Designing a minibinder against Vibrio shikimate kinase

The target, shikimate kinase from Vibrio: MANRTLIFGNIGAGKSALAIKVSSITGQKHIELDELAWHDEQHSIAEKMQFLSSELQHLNTSGNWVAEGVFGQSLSKLMVKTTQVIFLDMPLLVCLNQLDKRYRNKLHVSDLERQKLWARSYYQRETANSYAYHNELFDRFSGHKIRISDAKSLKEFCTKLDRTKNAHNLTLID

The starting binder, 76 residues long: SEEIIMEILGEAWGLIDTLEGVDTLSAEQAERMKAEIDYLISILDGIPSETAEKLKQVLKALKKVVEEKKDAGESS

The predicted pose of the binder on its target:
């Protein structure tokens, strides 16, 4: 009953918040991709990539985890051991509003506008961190897969997850 | 800014994986990859951070590898 969940989607879609929620309900270890990328700020880019590659190989061999983020083409390497994917396919306006709420008074105006531009370009890019690529990965995945496209569906997913955990806990309580 | 840098790190990592998996590139493949790399560099140019500068250096080095693999295909 290993649960290896991969969450992907646009910047500002709420991937980290969903991963935290999944982890708190299911006990899956939350893998923070930004922490992996910045494990040691003194490392060169090549050293960061080597560390990430080693950590991803470890994740592919064992454990219960929920990972979120964007690893581009390397996501396909994780899919072999992934048991569930969640495409957090939130509307662009939701993503933009969440970026505004989170950063409006915390980032330079130019930095916030850059993030919003990156979020808007998600649908036109053809790179490994794009709607086209994420949609293709989702379509090809043969395991359990969930597309969440609005706040109502997100809430319903979390409620269902809570019910399953509670029923499971009652069964397993010694 | 760190979220964009992390996404571009993932893009660069994917490019490295692709380049390690091939001996040569066609002219068309090389042009597409160089255009992608140039776009990523242009996004990083707007970010005043040491990590963004380091990542730009990696991307510039990857452009050279793309050109080398194109040249190897033309020489074969």
């Amino acid at each position: 009953m290993a649960n290896r969940t991969l969450i992907f989607g646009n910047i500002g879609a709420g991937k980290s918040a969903l991963a935290i929620k999944v982890s708190s309900i299911t006990g899956q270890k939350h893998i923070e991709l930004d922490e992996l990328a910045w494990h040691d700020e003194q490392h060169s880019i090549a050293e960061k990539m080597q560390f990430l590659s080693s950590e991803l190989q470890h994740l592919n061999t064992s454990g219960n985890w929920v990972a979120e983020g964007v690893f581009g083409q390397s996501l396909s390497k994780l899919m072999v051991k992934t048991t569930q994917v969640i495409f957090l396919d939130m509307p662009l306006l939701v993503c933009l509003n969440q970026l505004d709420k989170r950063y409006r008074n915390k980032l330079h105006v130019s930095d916030l506008e850059r993030q919003k531009l990156w979020a808007r370009s998600y649908y036109q890019r053809e790179t490994a961190n794009s709607y086209a690529y994420h949609n293709e990965l989702f379509d090809r995945f043969s395991g359990h897969k969930i597309r969440i496209s609005d706040a109502k569906s997100l809430k319903e997913f979390c409620t269902k997850l809570d019910r399953t955990k509670n029923a499971h806990n009652l069964t397993l309580i010694d | 800014s760190e979220e964009i840098i992390m996404e571009i790190l993932g893009e660069a990592w994917g490019l490295i994986d692709t380049l390690e998996g091939v001996d040569t590139l066609s002219a068309e493949q090389a042009e597409r990859m160089k255009a992608e790399i140039d776009y990523l560099i242009s996004i990083l140019d707007g970010i005043p951070s040491e990590t963004a500068e380091k990542l730009k250096q990696v991307l510039k080095a990857l452009k050279k590898v793309v050109e080398e693999k194109k040249d190897a295909g033309e020489s074969s």

The site is largely helical. Target Trp38, Ile45, Met49 and Leu52 offer one nonpolar surface, and target Arg114, Leu117 and Trp118 offer another, followed by a loop carrying Arg125, Thr127 and Asn129. The binder's first helix spans both, with its second helix beside target Trp118 and its third beside target Ile45. All structures and binding effects here come from computation, not experiment. Each variant is compared with the template, meaning the best design so far.

1. What comes of Glu7Met/Ile47Trp? The modelled interface deteriorates. In the template, binder Glu7 on the first helix hydrogen-bonds to target Trp118 and pairs with Arg125, while the binder's loop residue Ile47 rests on target Arg114. Methionine cannot replace those polar links, a possible cause, but the variant cannot be placed reliably.

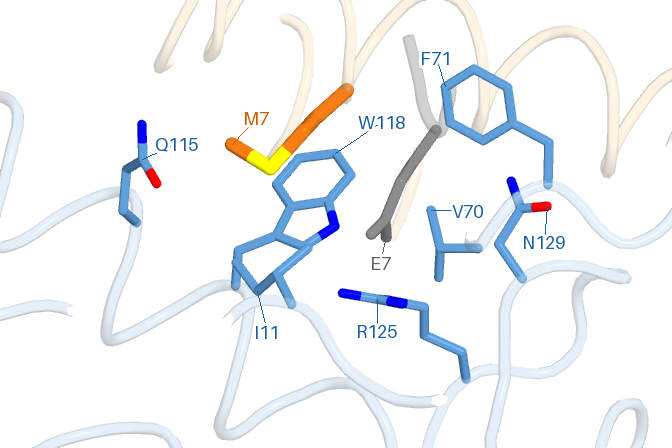
Glu7Met near target Trp118, Arg125 and Asn129, with the old side chain gray, the new one orange and target residues blue. Throughout, dashed lines are the polar contacts of just the one model drawn; a bond that most other predictions lack is treated as absent in the text.

2. How does Ile47Gln/Glu50Lys fare? Predicted affinity is higher, and this becomes the template. Binder residue 47 leaves target Arg114 and only grazes Asp111, while the new lysine on the third helix brushes target Glu41. Removing a negative charge near that acid may help, as may a new salt bridge from binder Glu3 to target Lys15.

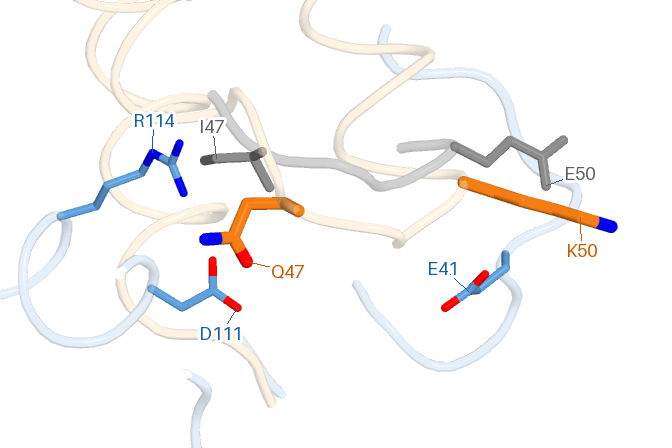
Ile47Gln/Glu50Lys with target Glu41, Asp111 and Arg114.

3. What about Ile4Glu/Met6Glu? The pair is predicted to be severely damaging. On the first helix, Ile4 lies against target Ile11, Gln115 and Trp118, and Met6 fits among target residues including Asp34, Trp38 and Phe71. No dependable binding arrangement emerges for the variant, plausibly because burying carboxylates in these largely nonpolar places is costly.

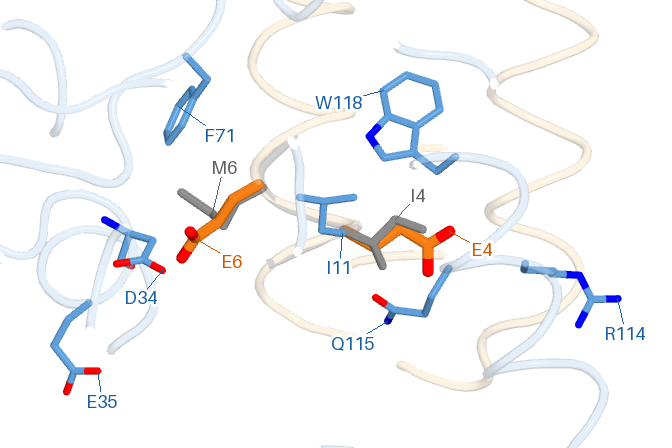
Ile4Glu/Met6Glu laid onto the earlier design's pose, near target Ile11, Asp34, Phe71 and Trp118.

4. What does Tyr39Phe/Gln47Ile do? The modelled interface improves, and both replacements carry forward. On the second helix, Phe39 gives up tyrosine's hydrogen bond to target Ser121 but keeps the ring against Leu117, Trp118 and Ser121, so the hydroxyl seems dispensable. Restored binder Ile47 again meets target Arg114, and binder Glu11 gains a salt bridge to target Arg125. Either replacement could be responsible.

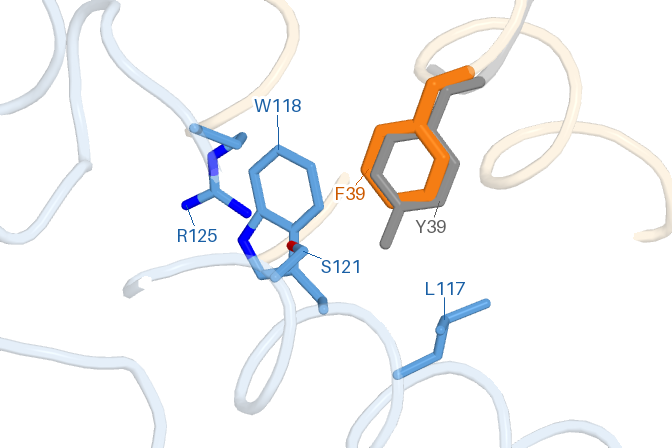
Tyr39Phe beside target Leu117, Trp118 and Ser121.

5. How does Glu7Val/Gly10Trp compare? It is far inferior by the score. Valine loses the hydrogen bonds to target Trp118 and Asn129. Where binder Gly10 hardly reached the target, tryptophan presses on its Leu52, Phe71 and Ser74, among others. Binder Ile5 and Met6 lose some packing, suggesting that the added bulk displaces the first helix.

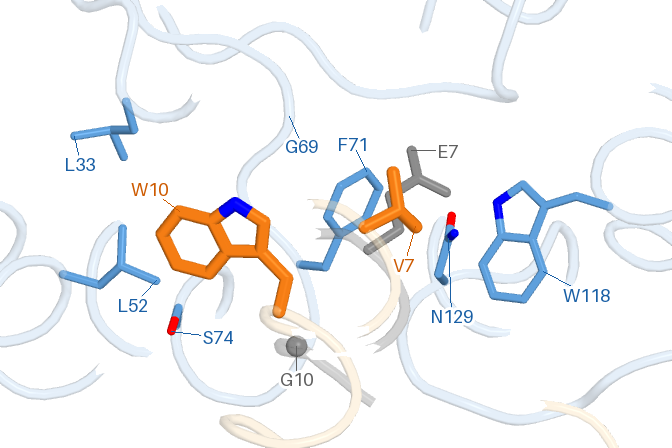
Glu7Val/Gly10Trp among target Leu52, Phe71, Trp118 and Asn129.

6. What follows from Asp17Glu/Lys54Gln? It is predicted to be advantageous and becomes the template. Binder Asp17 scarcely reached target Gln73, whereas the longer glutamate hydrogen-bonds to it. On the third helix, Gln54 keeps lysine's contact with target Ile45 and adds a hydrogen bond to its backbone. Binder Trp13 also gains contact with target Gly72, Gln73 and Lys77, so the benefit may be shared.

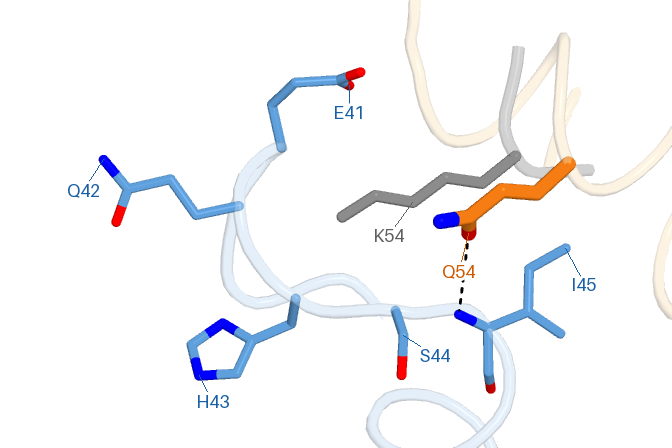
Lys54Gln beside target His43, Ser44 and Ile45.

7. What is the effect of Glu2Lys/Glu7Asp? Predicted affinity is about the same, and the template stays. Binder Lys2 turns a repulsion with target Glu35 into a salt bridge, and binder Asp7 preserves the hydrogen bonds to target Trp118 and Asn129. Some packing by binder Trp13 is lost, which may offset any gain.

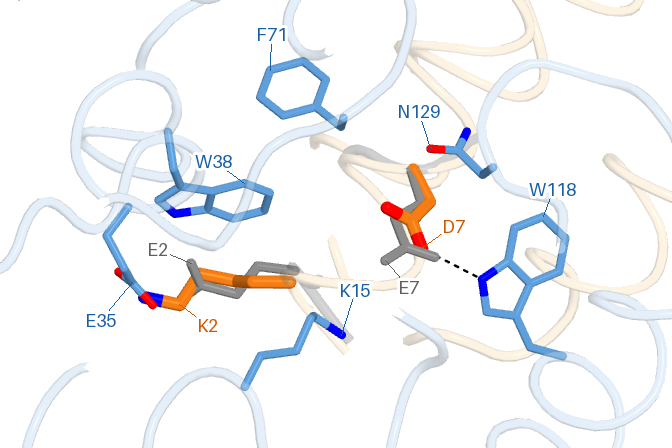
Glu2Lys/Glu7Asp with target Glu35, Trp38, Trp118 and Asn129.

8. Where does Met6Phe/Trp13Met lead? Predicted affinity is lower. Phenylalanine keeps methionine's partners and adds target Leu33 and Leu52. Binder Met13, however, holds only target Met49 and Leu52, giving up tryptophan's reach to Gly72, Gln73, Ser74 and Lys77. Losing the broad ring is the likelier cause, though neither replacement is tested alone.

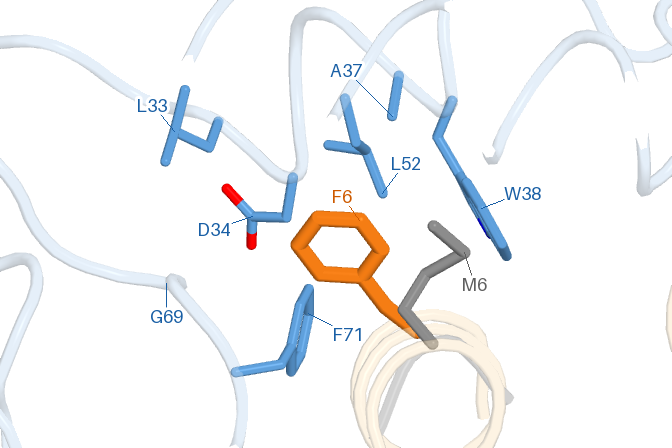
Met6Phe among target Leu33, Trp38, Leu52 and Phe71.

9. And Glu11Asp/Phe39Glu? The modelled interface deteriorates sharply. The shorter binder Asp11 still bonds to target Asn129 but loses Arg125 and Thr127. Binder Glu39 makes no lasting contact where phenylalanine covered target Leu117 and Trp118. Both reach and nonpolar cover probably matter.

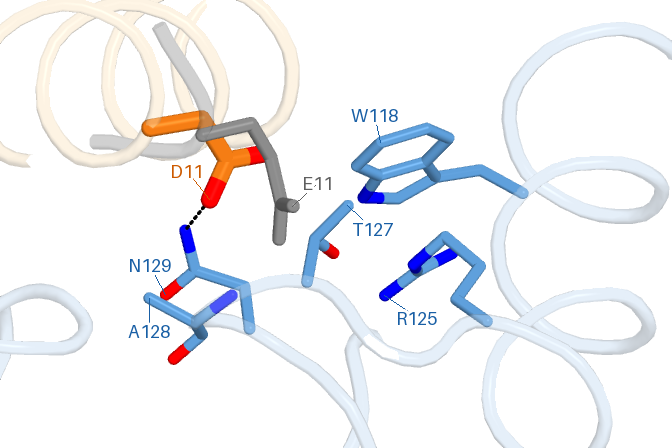
Glu11Asp near target Arg125, Thr127, Ala128 and Asn129.

10. What happens with Ser1Gln/Gly46Glu? By the score, it is far inferior. The binder's first residue loses a faint contact with target Gln115, while its loop residue 46 goes from grazing target Arg114 to forming a salt bridge with it. These contacts do not explain the result; perhaps the loop needs glycine's flexibility.

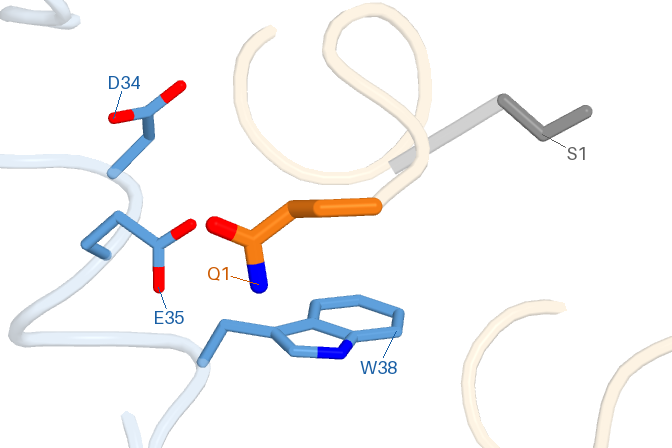
Ser1Gln, with the old binder laid onto the new pose, and target Asp34, Glu35 and Trp38.

11. How does Glu3Asp/Asp45Ala turn out? It is predicted to be damaging. Shortening binder residue 3 removes its salt bridge to target Lys15 and its contact with Ile11, yet leaves it near the like-charged target Asp34. In the binder's loop, Ala45 keeps the backbone hydrogen bond to target Arg114, so position 3 is the more likely cause.

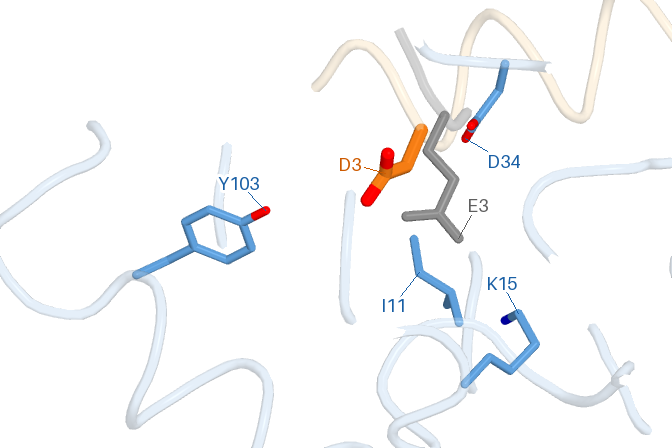
Glu3Asp with target Ile11, Lys15 and Asp34.

12. What does Glu11Gln/Glu36Ala bring? Predicted affinity is much lower. Binder Gln11 still hydrogen-bonds to target Thr127 but, being neutral, forms no salt bridge with Arg125. Alanine on the second helix drops glutamate's contact with that same arginine. Together they suggest that this part of the target prefers acidic partners.

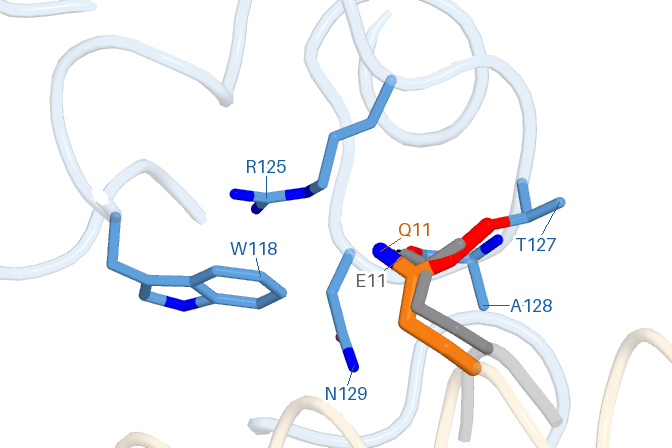
Glu11Gln beside target Arg125, Thr127 and Ala128.

13. What about Glu3Tyr/Leu9Tyr? The modelled interface deteriorates greatly. Binder Tyr3 still touches target Ile11 but forfeits the salt bridge to Lys15. Binder Tyr9 meets target Ile45 and Met49 as leucine did, yet nearby binder Trp13 loses target Leu52, Gly72 and Ser74, possibly through crowding by the larger ring.

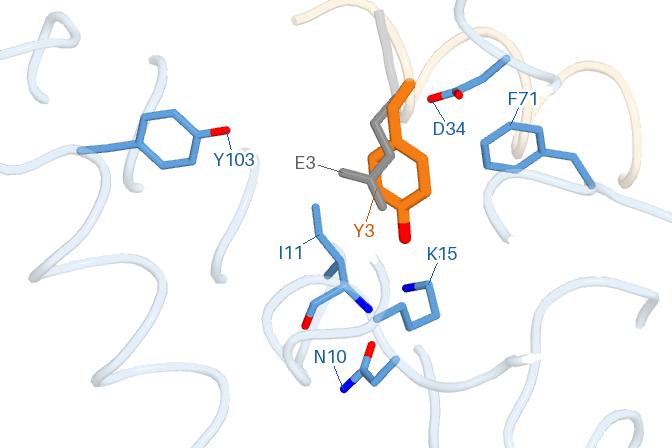
Glu3Tyr near target Ile11, Lys15 and Asp34.

14. How does Glu11Met/Ile43Glu fare? The prediction is that it is highly damaging. Methionine lies against the target loop without glutamate's bonds to Arg125, Thr127 and Asn129. On the second helix, Glu43 keeps target Trp118 but loses isoleucine's hold on Arg114 and Leu117. Each position seems to receive chemistry better suited to the other.

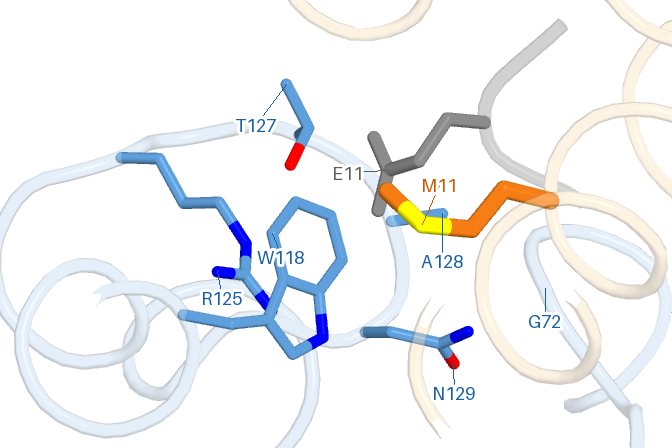
Glu11Met with target Trp118, Arg125, Ala128 and Asn129.

15. What comes of Leu9Lys/Leu55Val? This variant is inferior by the score. The template's leucines, from the first and third helices, both rest on target Ile45. Their replacements touch target Trp38 instead, and the binder shifts. A charge and a shorter side chain probably cover the nonpolar Ile45 patch poorly.

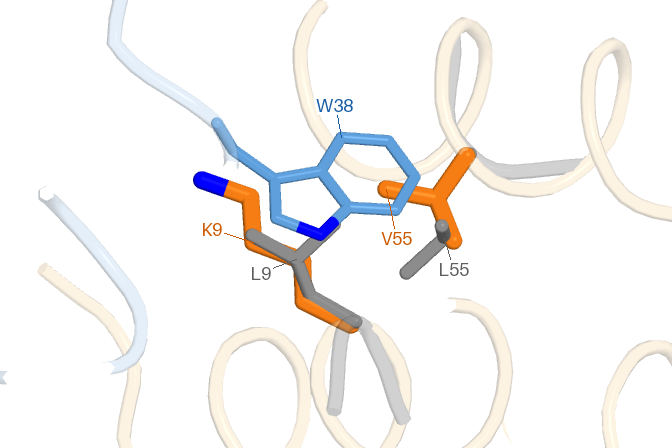
Leu9Lys/Leu55Val near target Trp38, with the old binder laid onto the new pose.

16. What does Met6Asp/Glu7Tyr do? It lowers predicted affinity. Of methionine's target partners, Asp34, Ala37, Trp38 and Phe71, aspartate keeps only the last. Binder Tyr7 still lies against target Trp118 but no longer hydrogen-bonds to it. Either loss could account for the decline.

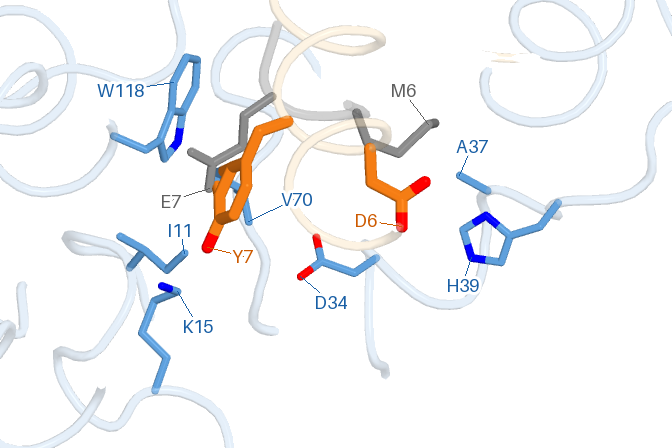
Met6Asp/Glu7Tyr among target Ile11, Asp34, Ala37 and Trp118.

The best design is variant 6: SEEIIMEILGEAWGLIETLEGVDTLSAEQAERMKAEIDFLISILDGIPSKTAEQLKQVLKALKKVVEEKKDAGESS

It carries Asp17Glu/Tyr39Phe/Glu50Lys/Lys54Gln, with position 47 back at isoleucine. It is far superior to the start by the score, and its interface is predicted with confidence.

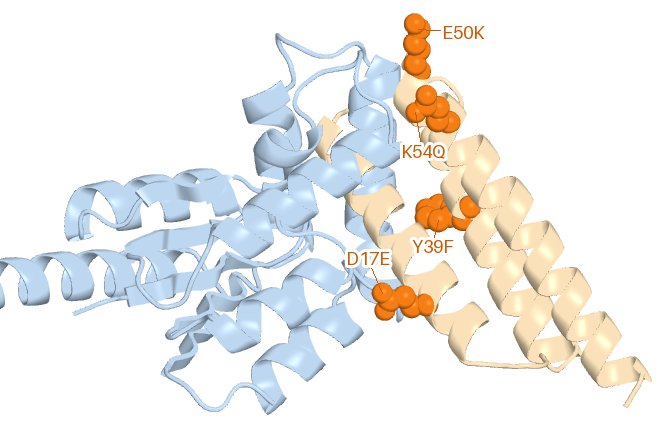
The final complex, with the target pale blue, the binder pale orange and side chains that differ from the start as orange spheres.

Against this target, the predictions favor a nonpolar core: binder Ile4, Phe39 and Ile43 around target Trp118, binder Met6 against target Trp38 and Phe71, binder Leu9 and Leu55 on target Ile45, and the binder's broad Trp13 over target Met49 and Leu52. Around that core they favor polar groups that reach their partners: binder Glu3 for target Lys15, binder Glu11 for target Arg125, binder Glu17 for target Gln73, and binder Gln54 for the backbone of target Ile45. Either acid appears tolerated at binder position 7, and lysine seems to suit position 50.

Because the replacements come in pairs, these individual roles are inferences. The predictions argue against putting charges in the core, shortening or neutralizing binder Glu3 and Glu11, and enlarging binder Gly10 or Gly46, even when doing so adds contacts.